# Side-chain preferences of an antibody Fv against an ArsR-type protein

The starting design was an antibody Fv modelled against an HTH arsR-type domain-containing protein from Apilactobacillus, whose sequence here may represent a single domain.

Target: MNTFKKGLKTLGRALNDETRINILYYLIQNGDTNVQTLVEHTQKSQTSISHHLRILTDSGLAKIQKQGRNHYYSISDKHVETILQILKDHFSE

Starting design: VH: EVQLQQSGAELVRPGASVKLSCTASGFTFGSLQTHWVKQRPEQGLEWIGRIDYTDGDTRYAPKFQDKATITADTSSNTAYLQLSSLTSEDTAVYYCTRPSYDFGAAFAYWGQGTTLTVSS VL: DIQMTQTTSSLSASLGDRVTISCRASQDINDFLNWYQQKPDGTVKLLIYYADNLASGVPSRFSGSGSGTDYSLTISNLEQEDIATYFCQQRDESPYTFGGGTKVEIK

Here is the predicted structure of the unmutated complex.
């Protein structure tokens, strides 16, 4: 499997969950966000949010900035927003 | 359309505190943070910090950690910047700004700025 | 902290000129680079996001380019209304830092 196809599979895995999609949009819209803010926004458990964030960071779609005990998350690749925006426009017709 | 209206100019003495406000109208879905930016006359822009309206989480640039306190009243869509122990270095124009959900969290909406003058 | 450097603090150009403003980051900022215009009256507008994406309502004579640590803003055909100060900003990591600004004047 070539690098492009591996990347497509990684993106597909990251996007196949409604909570992860909601996290991605929050990060795109607001940037710099910690776990507790995402817990409050999504109304999911901290364990669930931490799990989803790990999937997003392992896939290269989100990144962490550590400041003391706090972990702040943001989008790691600008193309994620572009792809999601194209799909949003298409499916919101 | 989103508009950010800031409070009026302030003239204050050194050592005092001041609280500036920023009220948003026409708020778009998903834009949940207000950021504050400082500009001294004829100088560049400095990011002070931001508040997330979701839970009141704040983050500050290290330079402003002990100078600034950002709060919000989500029911009135208003963010506040409180500056303490004022000195002449705090004389500046202060902007509030909010990211757009469509532009990579770039600061798409800006208030008109509030001039703070610290003078003995 | 990521330092953003605009080595040119002011420039003068004629109407119709191509103007290029440079911005350098102290580390790779992964194209998380924005450009803002501040008019003489203090009004600030977003021009460019993600290094090369034109914000809504911004004239096509504005363009952004660059990657890694080196970025630029180009005005292809300078107009009177483009008299302003232009700031780059990185949004890759907090604290989000701005360049020192480049003032564009008509000579």

Numbering runs sequentially along each chain. Binder residues are marked heavy or light, and all others belong to the target. Heavy CDR-H1 and CDR-H2 lay against Tyr26, Asn30, Asp32 and the helix bearing Thr37, while CDR-H3 reached Ile28, Gln29 and Glu81. The light chain met the strand residues Lys63 and Gln65 and the stretch from Ile75 to Glu81.

All structures were predicted, and all outcomes were computed from their interfaces rather than measured. Each round was compared with the parent, the best design up to that point.

## Round 1

Heavy p.Leu32Arg + p.Ala106Arg was strongly favored by the calculation and became the parent. In CDR-H1, heavy Arg32 kept the leucine's contact with Tyr26 and backbone hydrogen bond to Asn30, and also leaned against Asn30. In CDR-H3, heavy Arg106 formed a salt bridge with Glu81, where alanine had made no lasting contact. These additions plausibly outweighed a lost backbone bond between heavy Ala105 and Ile28, although their separate shares are unknown.

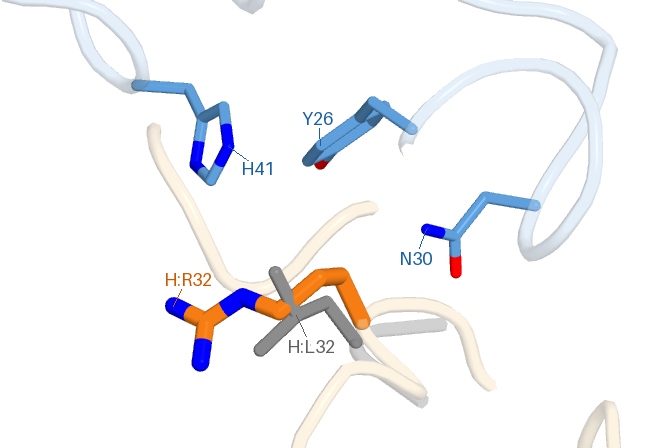
Heavy p.Leu32Arg is shown near Tyr26, Asn30 and His41, with the old side chain gray, the new one orange and target residues blue. These views use one predicted model apiece and draw its polar contacts as dashes; the discussion ignores those that don't recur across predictions.

## Round 2

Heavy p.Arg50Tyr + p.Thr58Tyr, both in CDR-H2, underperformed severely in silico. Heavy Arg50 had held Asp32 through a salt bridge and a bond to its backbone, whereas heavy Thr58 only grazed Tyr72. The variant could not be placed reliably, so its contacts are unknown. Losing the charge pair is a plausible cause, but the second tyrosine may have contributed.

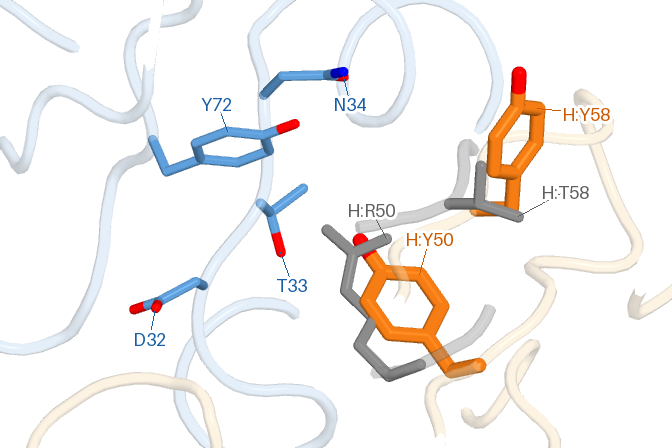
Heavy p.Arg50Tyr + p.Thr58Tyr is shown with Asp32, Thr33, Asn34 and Tyr72.

## Round 3

The calculation disfavored heavy p.Tyr101Arg + light p.Tyr96Lys. In CDR-H3, heavy Arg101 replaced a marginal contact with a positive charge near Lys88. In CDR-L3, light Lys96 scarcely reached Asp32, against which the tyrosine had rested. Repulsion and lost packing may both have counted, despite new polar contacts elsewhere with Gln85, Glu81 and Asp32.

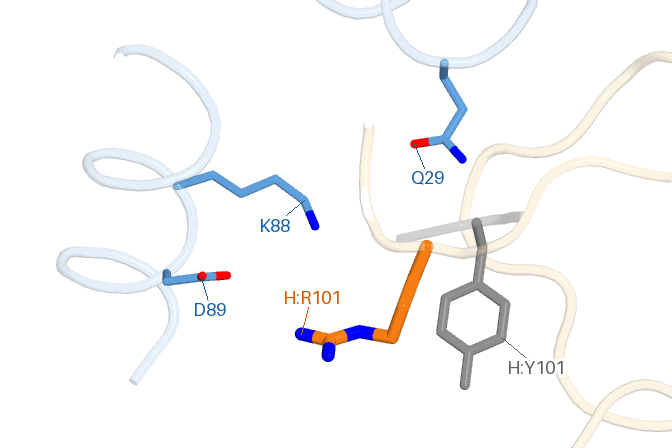
Heavy p.Tyr101Arg is shown with Gln29, Lys88 and Asp89.

## Round 4

Light p.Ser94Gly was expected to hurt. The backbone hydrogen bond from this CDR-L3 position to Gln65 survived, so the contacts did not explain the result. Glycine may have made the loop too flexible.

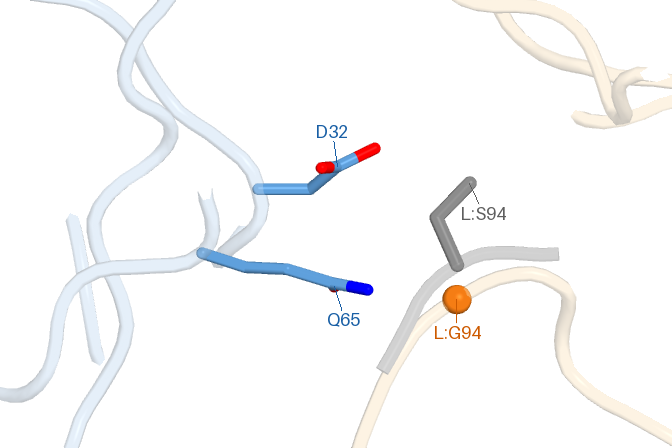
Light p.Ser94Gly is shown with Asp32 and Gln65.

## Round 5

Light p.Tyr96Met was heavily disfavored by the calculation. The tyrosine had lain against Asp32, while methionine found no persistent partner on the target. As with lysine in round 3, a flexible chain seemed a poor replacement for the broad ring.

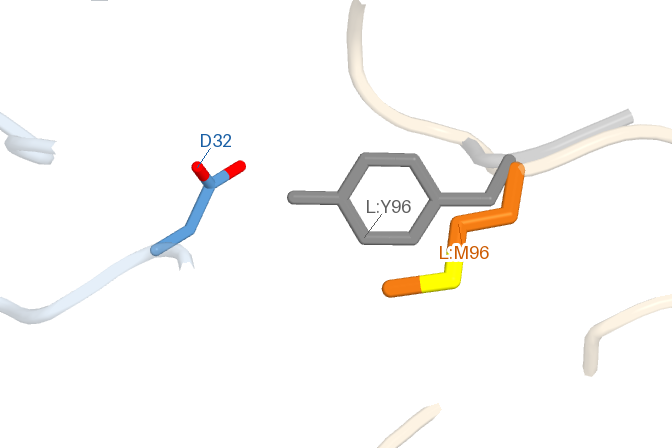
Light p.Tyr96Met is shown with Asp32.

## Round 6

Light p.Asp92Asn outperformed the parent in silico and was carried forward. This CDR-L3 residue kept its backbone bond to Lys63 and exchanged a salt bridge for a neutral hydrogen bond to the same lysine. An amide costs less to strip of water than a carboxylate, which may explain the gain.

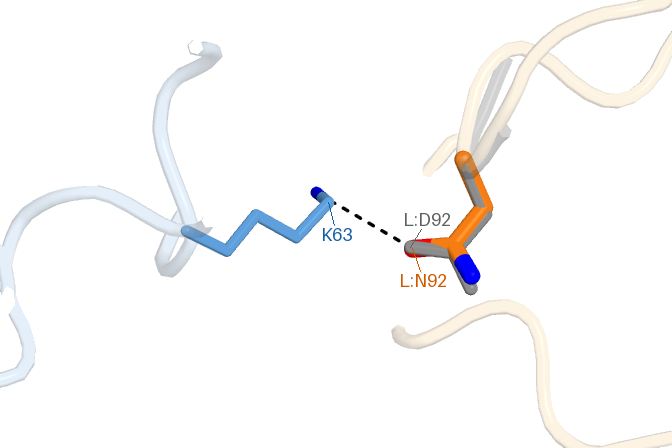
Light p.Asp92Asn is shown with Lys63.

## Round 7

Light p.Glu93Tyr + p.Ser94Pro was expected to help, and the pair entered the parent. Light Tyr93 lay across Lys63 and Gln65, where glutamate had only brushed Gln65. Light Pro94 gave up the backbone bond to Gln65 and settled against Asp32, which light Tyr96 ceased to contact. Elsewhere, heavy Tyr101 bonded to Gln85 and light Asn30 to the Ser76 backbone. Broader packing and a stiffer CDR-L3 could both have contributed.

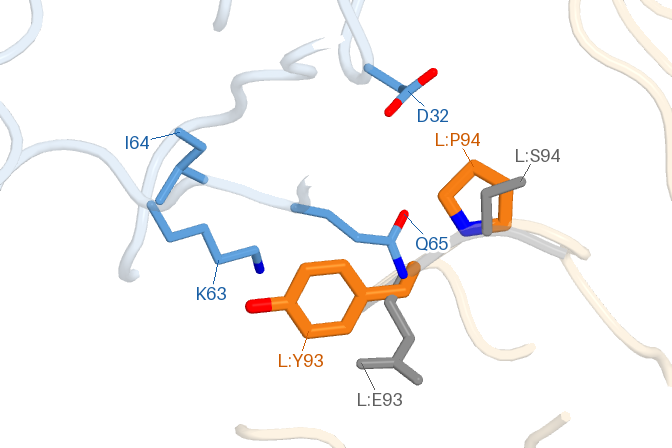
Light p.Glu93Tyr + p.Ser94Pro is shown with Asp32, Lys63, Ile64 and Gln65.

## Round 8

With light p.Phe32Leu, the design underperformed in silico. The CDR-L1 ring had covered Ser76 and Asp77, whereas leucine touched Asp77 and Lys78. Heavy Tyr101 also lost its packing against Ile28, Gln29 and Glu81, while heavy Phe103 gained contacts nearby. The ring probably suited this loop better, though the CDR-H3 shift complicates that reading.

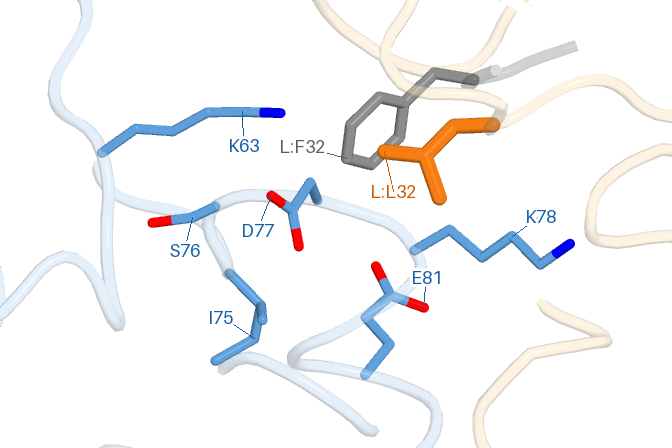
Light p.Phe32Leu is shown with Ser76, Asp77, Lys78 and their neighbors.

## Round 9

Light p.Tyr50Asp + p.Tyr93Asp was disfavored by the calculation. In CDR-L2, light Asp50 kept the backbone bond to Lys78 but lost the ring's contacts with Lys78 and Glu81, and brought a negative charge near Glu81. Light Asp93 traded packing for a salt bridge with Lys63, and heavy Tyr101 again lost contacts. The new charge pair apparently could not offset these changes.

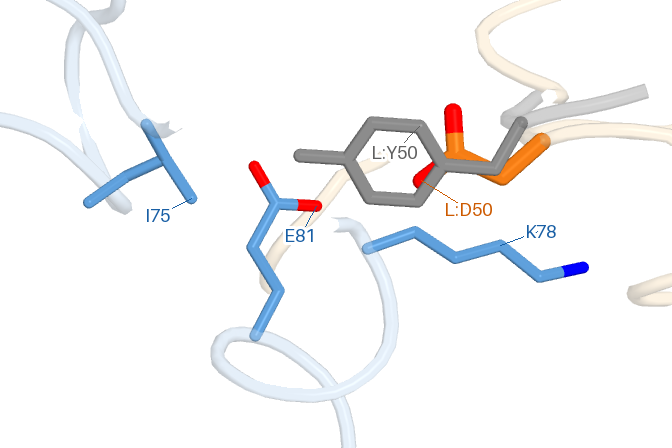
Light p.Tyr50Asp is shown with Ile75, Lys78 and Glu81.

## Round 10

Heavy p.Arg32Glu + p.Asp55Arg was expected to hurt considerably. Heavy Glu32 retained the Tyr26 and Asn30 contacts. In CDR-H2, heavy Arg55 lay along Gln36, Thr37 and Glu40 but lacked the aspartate's hydrogen bonds to the Thr37 side chain and backbone. Neighboring heavy Asp52 and Asp57 also lost packing. This suggested a disturbed CDR-H2 network, without excluding a cost from heavy Glu32.

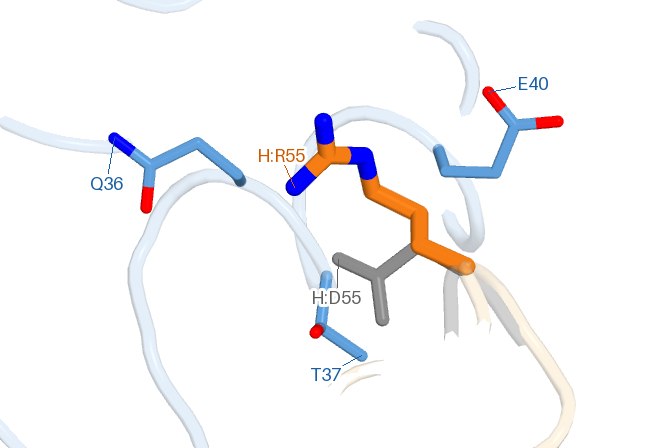
Heavy p.Asp55Arg is shown with Gln36, Thr37 and Glu40.

## Round 11

Heavy p.Arg50Trp + p.Asp55Gln underperformed by a wide margin in silico. Heavy Trp50 hydrogen-bonded to Asp32 and touched Tyr72, but could not form the salt bridge. Heavy Gln55 bonded to the Gln36 backbone instead of Thr37, which found a new partner in heavy Asp57. The replacement bonds seemed insufficient, although neither substitution was tested alone.

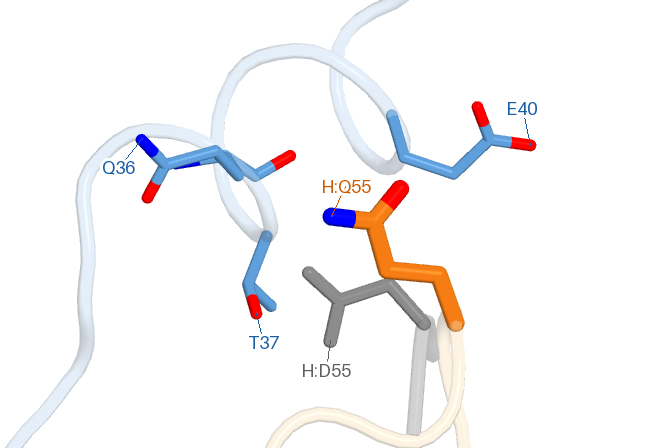
Heavy p.Asp55Gln is shown with Gln36, Thr37 and Glu40.

## Round 12

The calculation was indifferent to heavy p.Arg32Tyr, and the parent was retained. Tyrosine preserved the Tyr26 contact and the backbone bond to Asn30, adding packing against Asn30 and His41. A positive charge therefore appeared unnecessary here.

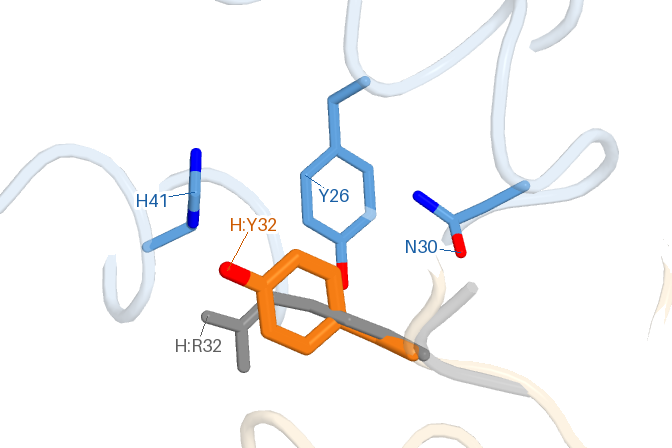
Heavy p.Arg32Tyr is shown with Tyr26, Asn30 and His41.

## Round 13

Heavy p.Arg32Pro was strongly disfavored by the calculation. Proline lost the Tyr26 contact and the backbone bond, remaining only at the fringe of Asn30. It has no amide hydrogen to donate and restricts the backbone, either of which could have disrupted the bond that leucine, arginine, glutamate and tyrosine all made.

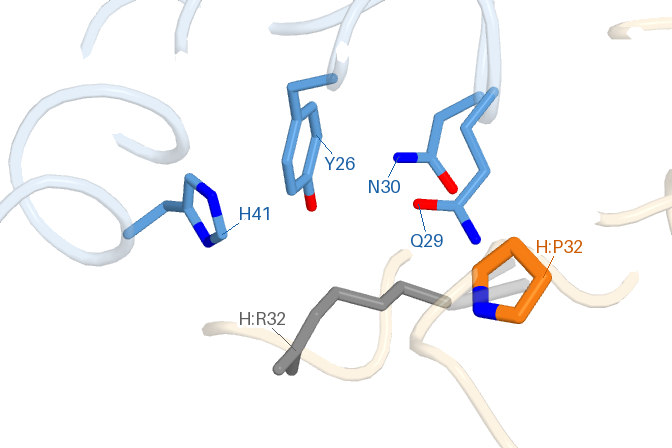
Heavy p.Arg32Pro is shown with Tyr26, Gln29, Asn30 and His41.

## Round 14

Heavy p.Phe103Ser was expected neither to help nor to hurt, and was not kept. The CDR-H3 phenylalanine had rested against Lys88 and bonded to Gln85 through its backbone, while serine only skimmed Gln85. Those contacts seemed to contribute little.

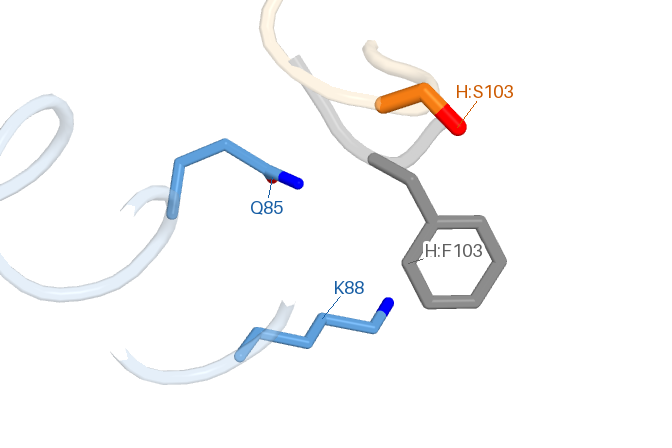
Heavy p.Phe103Ser is shown with Gln85 and Lys88.

## Round 15

Heavy p.Phe103Ser + light p.Tyr50Phe performed on a par with the parent in silico, and the parent stayed. The serine behaved as before. Light Phe50 lost the hydrogen bonds to Lys78 and Glu81 but still lay against both. Since the serine alone was neutral, the ring appeared to matter more than its hydroxyl, consistent with round 9.

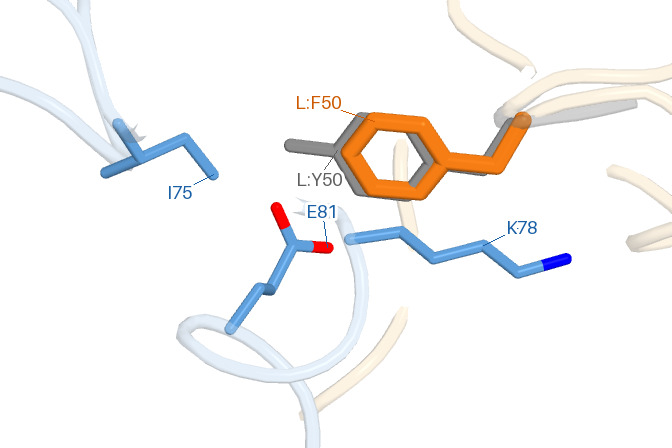
Light p.Tyr50Phe is shown with Ile75, Lys78 and Glu81.

## Round 16

The calculation disfavored heavy p.Ser31Phe + light p.Asp31Glu. In CDR-H1, heavy Phe31 met Gln29, where serine had hardly reached Asn30. In CDR-L1, light Glu31 preserved the packing and salt bridge with Lys78. These local contacts did not explain the decline, but heavy Tyr101 lost its packing against Ile28, Gln29 and Glu81, which may have mattered.

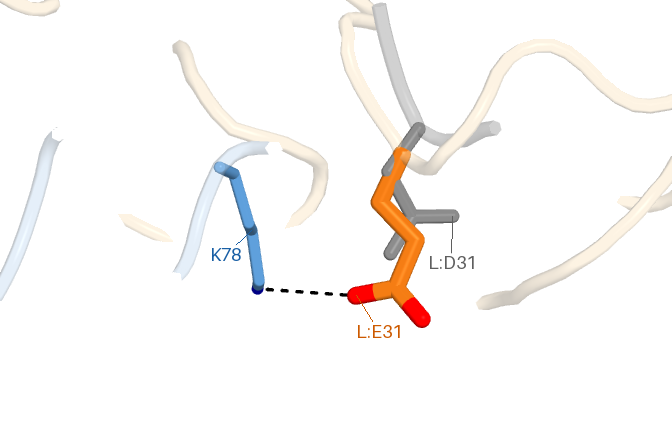
Light p.Asp31Glu is shown with Lys78.

## Round 17

Heavy p.Ala105Asn + p.Arg106Ala was expected to hurt. Heavy Asn105 made only glancing contacts with Ile28 through Gly31 and with Glu81, where alanine had no stable ones. Heavy Ala106 forfeited the Glu81 salt bridge, and packing was lost at heavy Arg32, Tyr101 and Phe103. The result fitted a useful role for heavy Arg106 without isolating it.

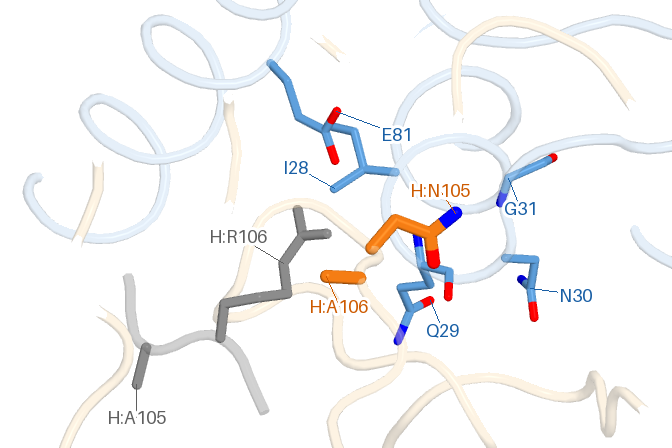
Heavy p.Ala105Asn + p.Arg106Ala is shown with Ile28, Gln29, Asn30, Gly31 and Glu81, the old binder laid onto the new pose.

## The final design

The best design came from round 7 and carried heavy p.Leu32Arg + p.Ala106Arg and light p.Asp92Asn + p.Glu93Tyr + p.Ser94Pro. It far outperformed the start in silico, with a confidently predicted interface.

Final design: VH: EVQLQQSGAELVRPGASVKLSCTASGFTFGSRQTHWVKQRPEQGLEWIGRIDYTDGDTRYAPKFQDKATITADTSSNTAYLQLSSLTSEDTAVYYCTRPSYDFGARFAYWGQGTTLTVSS VL: DIQMTQTTSSLSASLGDRVTISCRASQDINDFLNWYQQKPDGTVKLLIYYADNLASGVPSRFSGSGSGTDYSLTISNLEQEDIATYFCQQRNYPPYTFGGGTKVEIK

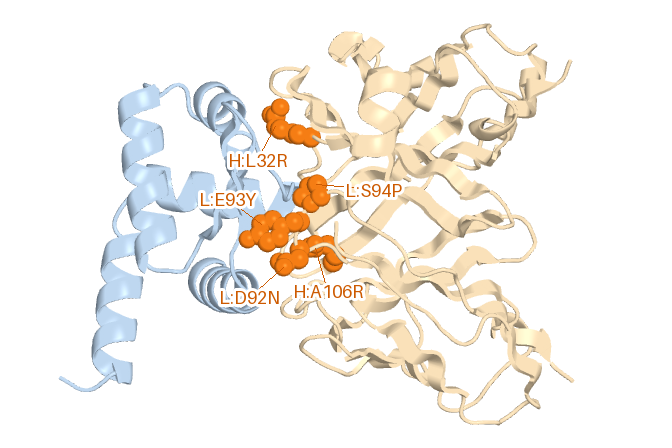
The final complex is shown with the target pale blue, the binder pale orange and side chains that differ from the start as orange spheres.

## What the predictions favored

On the heavy chain, the predictions favored arginines at position 50, facing Asp32, and position 106, facing Glu81, with Asp55 hydrogen-bonding to Thr37 and Tyr101 lying across Ile28, Gln29 and Glu81. These preferences were inferred from combined substitutions. Heavy position 32 needed to reach Tyr26 and keep its backbone bond to Asn30, which arginine and tyrosine did comparably well. Heavy position 103 tolerated a small side chain.

On the light chain, they favored aromatic rings at position 32 beside Ser76 and Asp77, position 50 against Lys78 and Glu81, and position 96 near Asp32. Neutral Asn92 suited Lys63 better than aspartate, and Tyr93 with Pro94 was preferred as a pair.

The calculations argued against proline at heavy position 32, glycine at light position 94, and flexible replacements for the rings at light positions 32 and 96. Designs that placed like charges beside Glu81 or Lys88 also fared worse, and an added salt bridge did not ensure a predicted gain.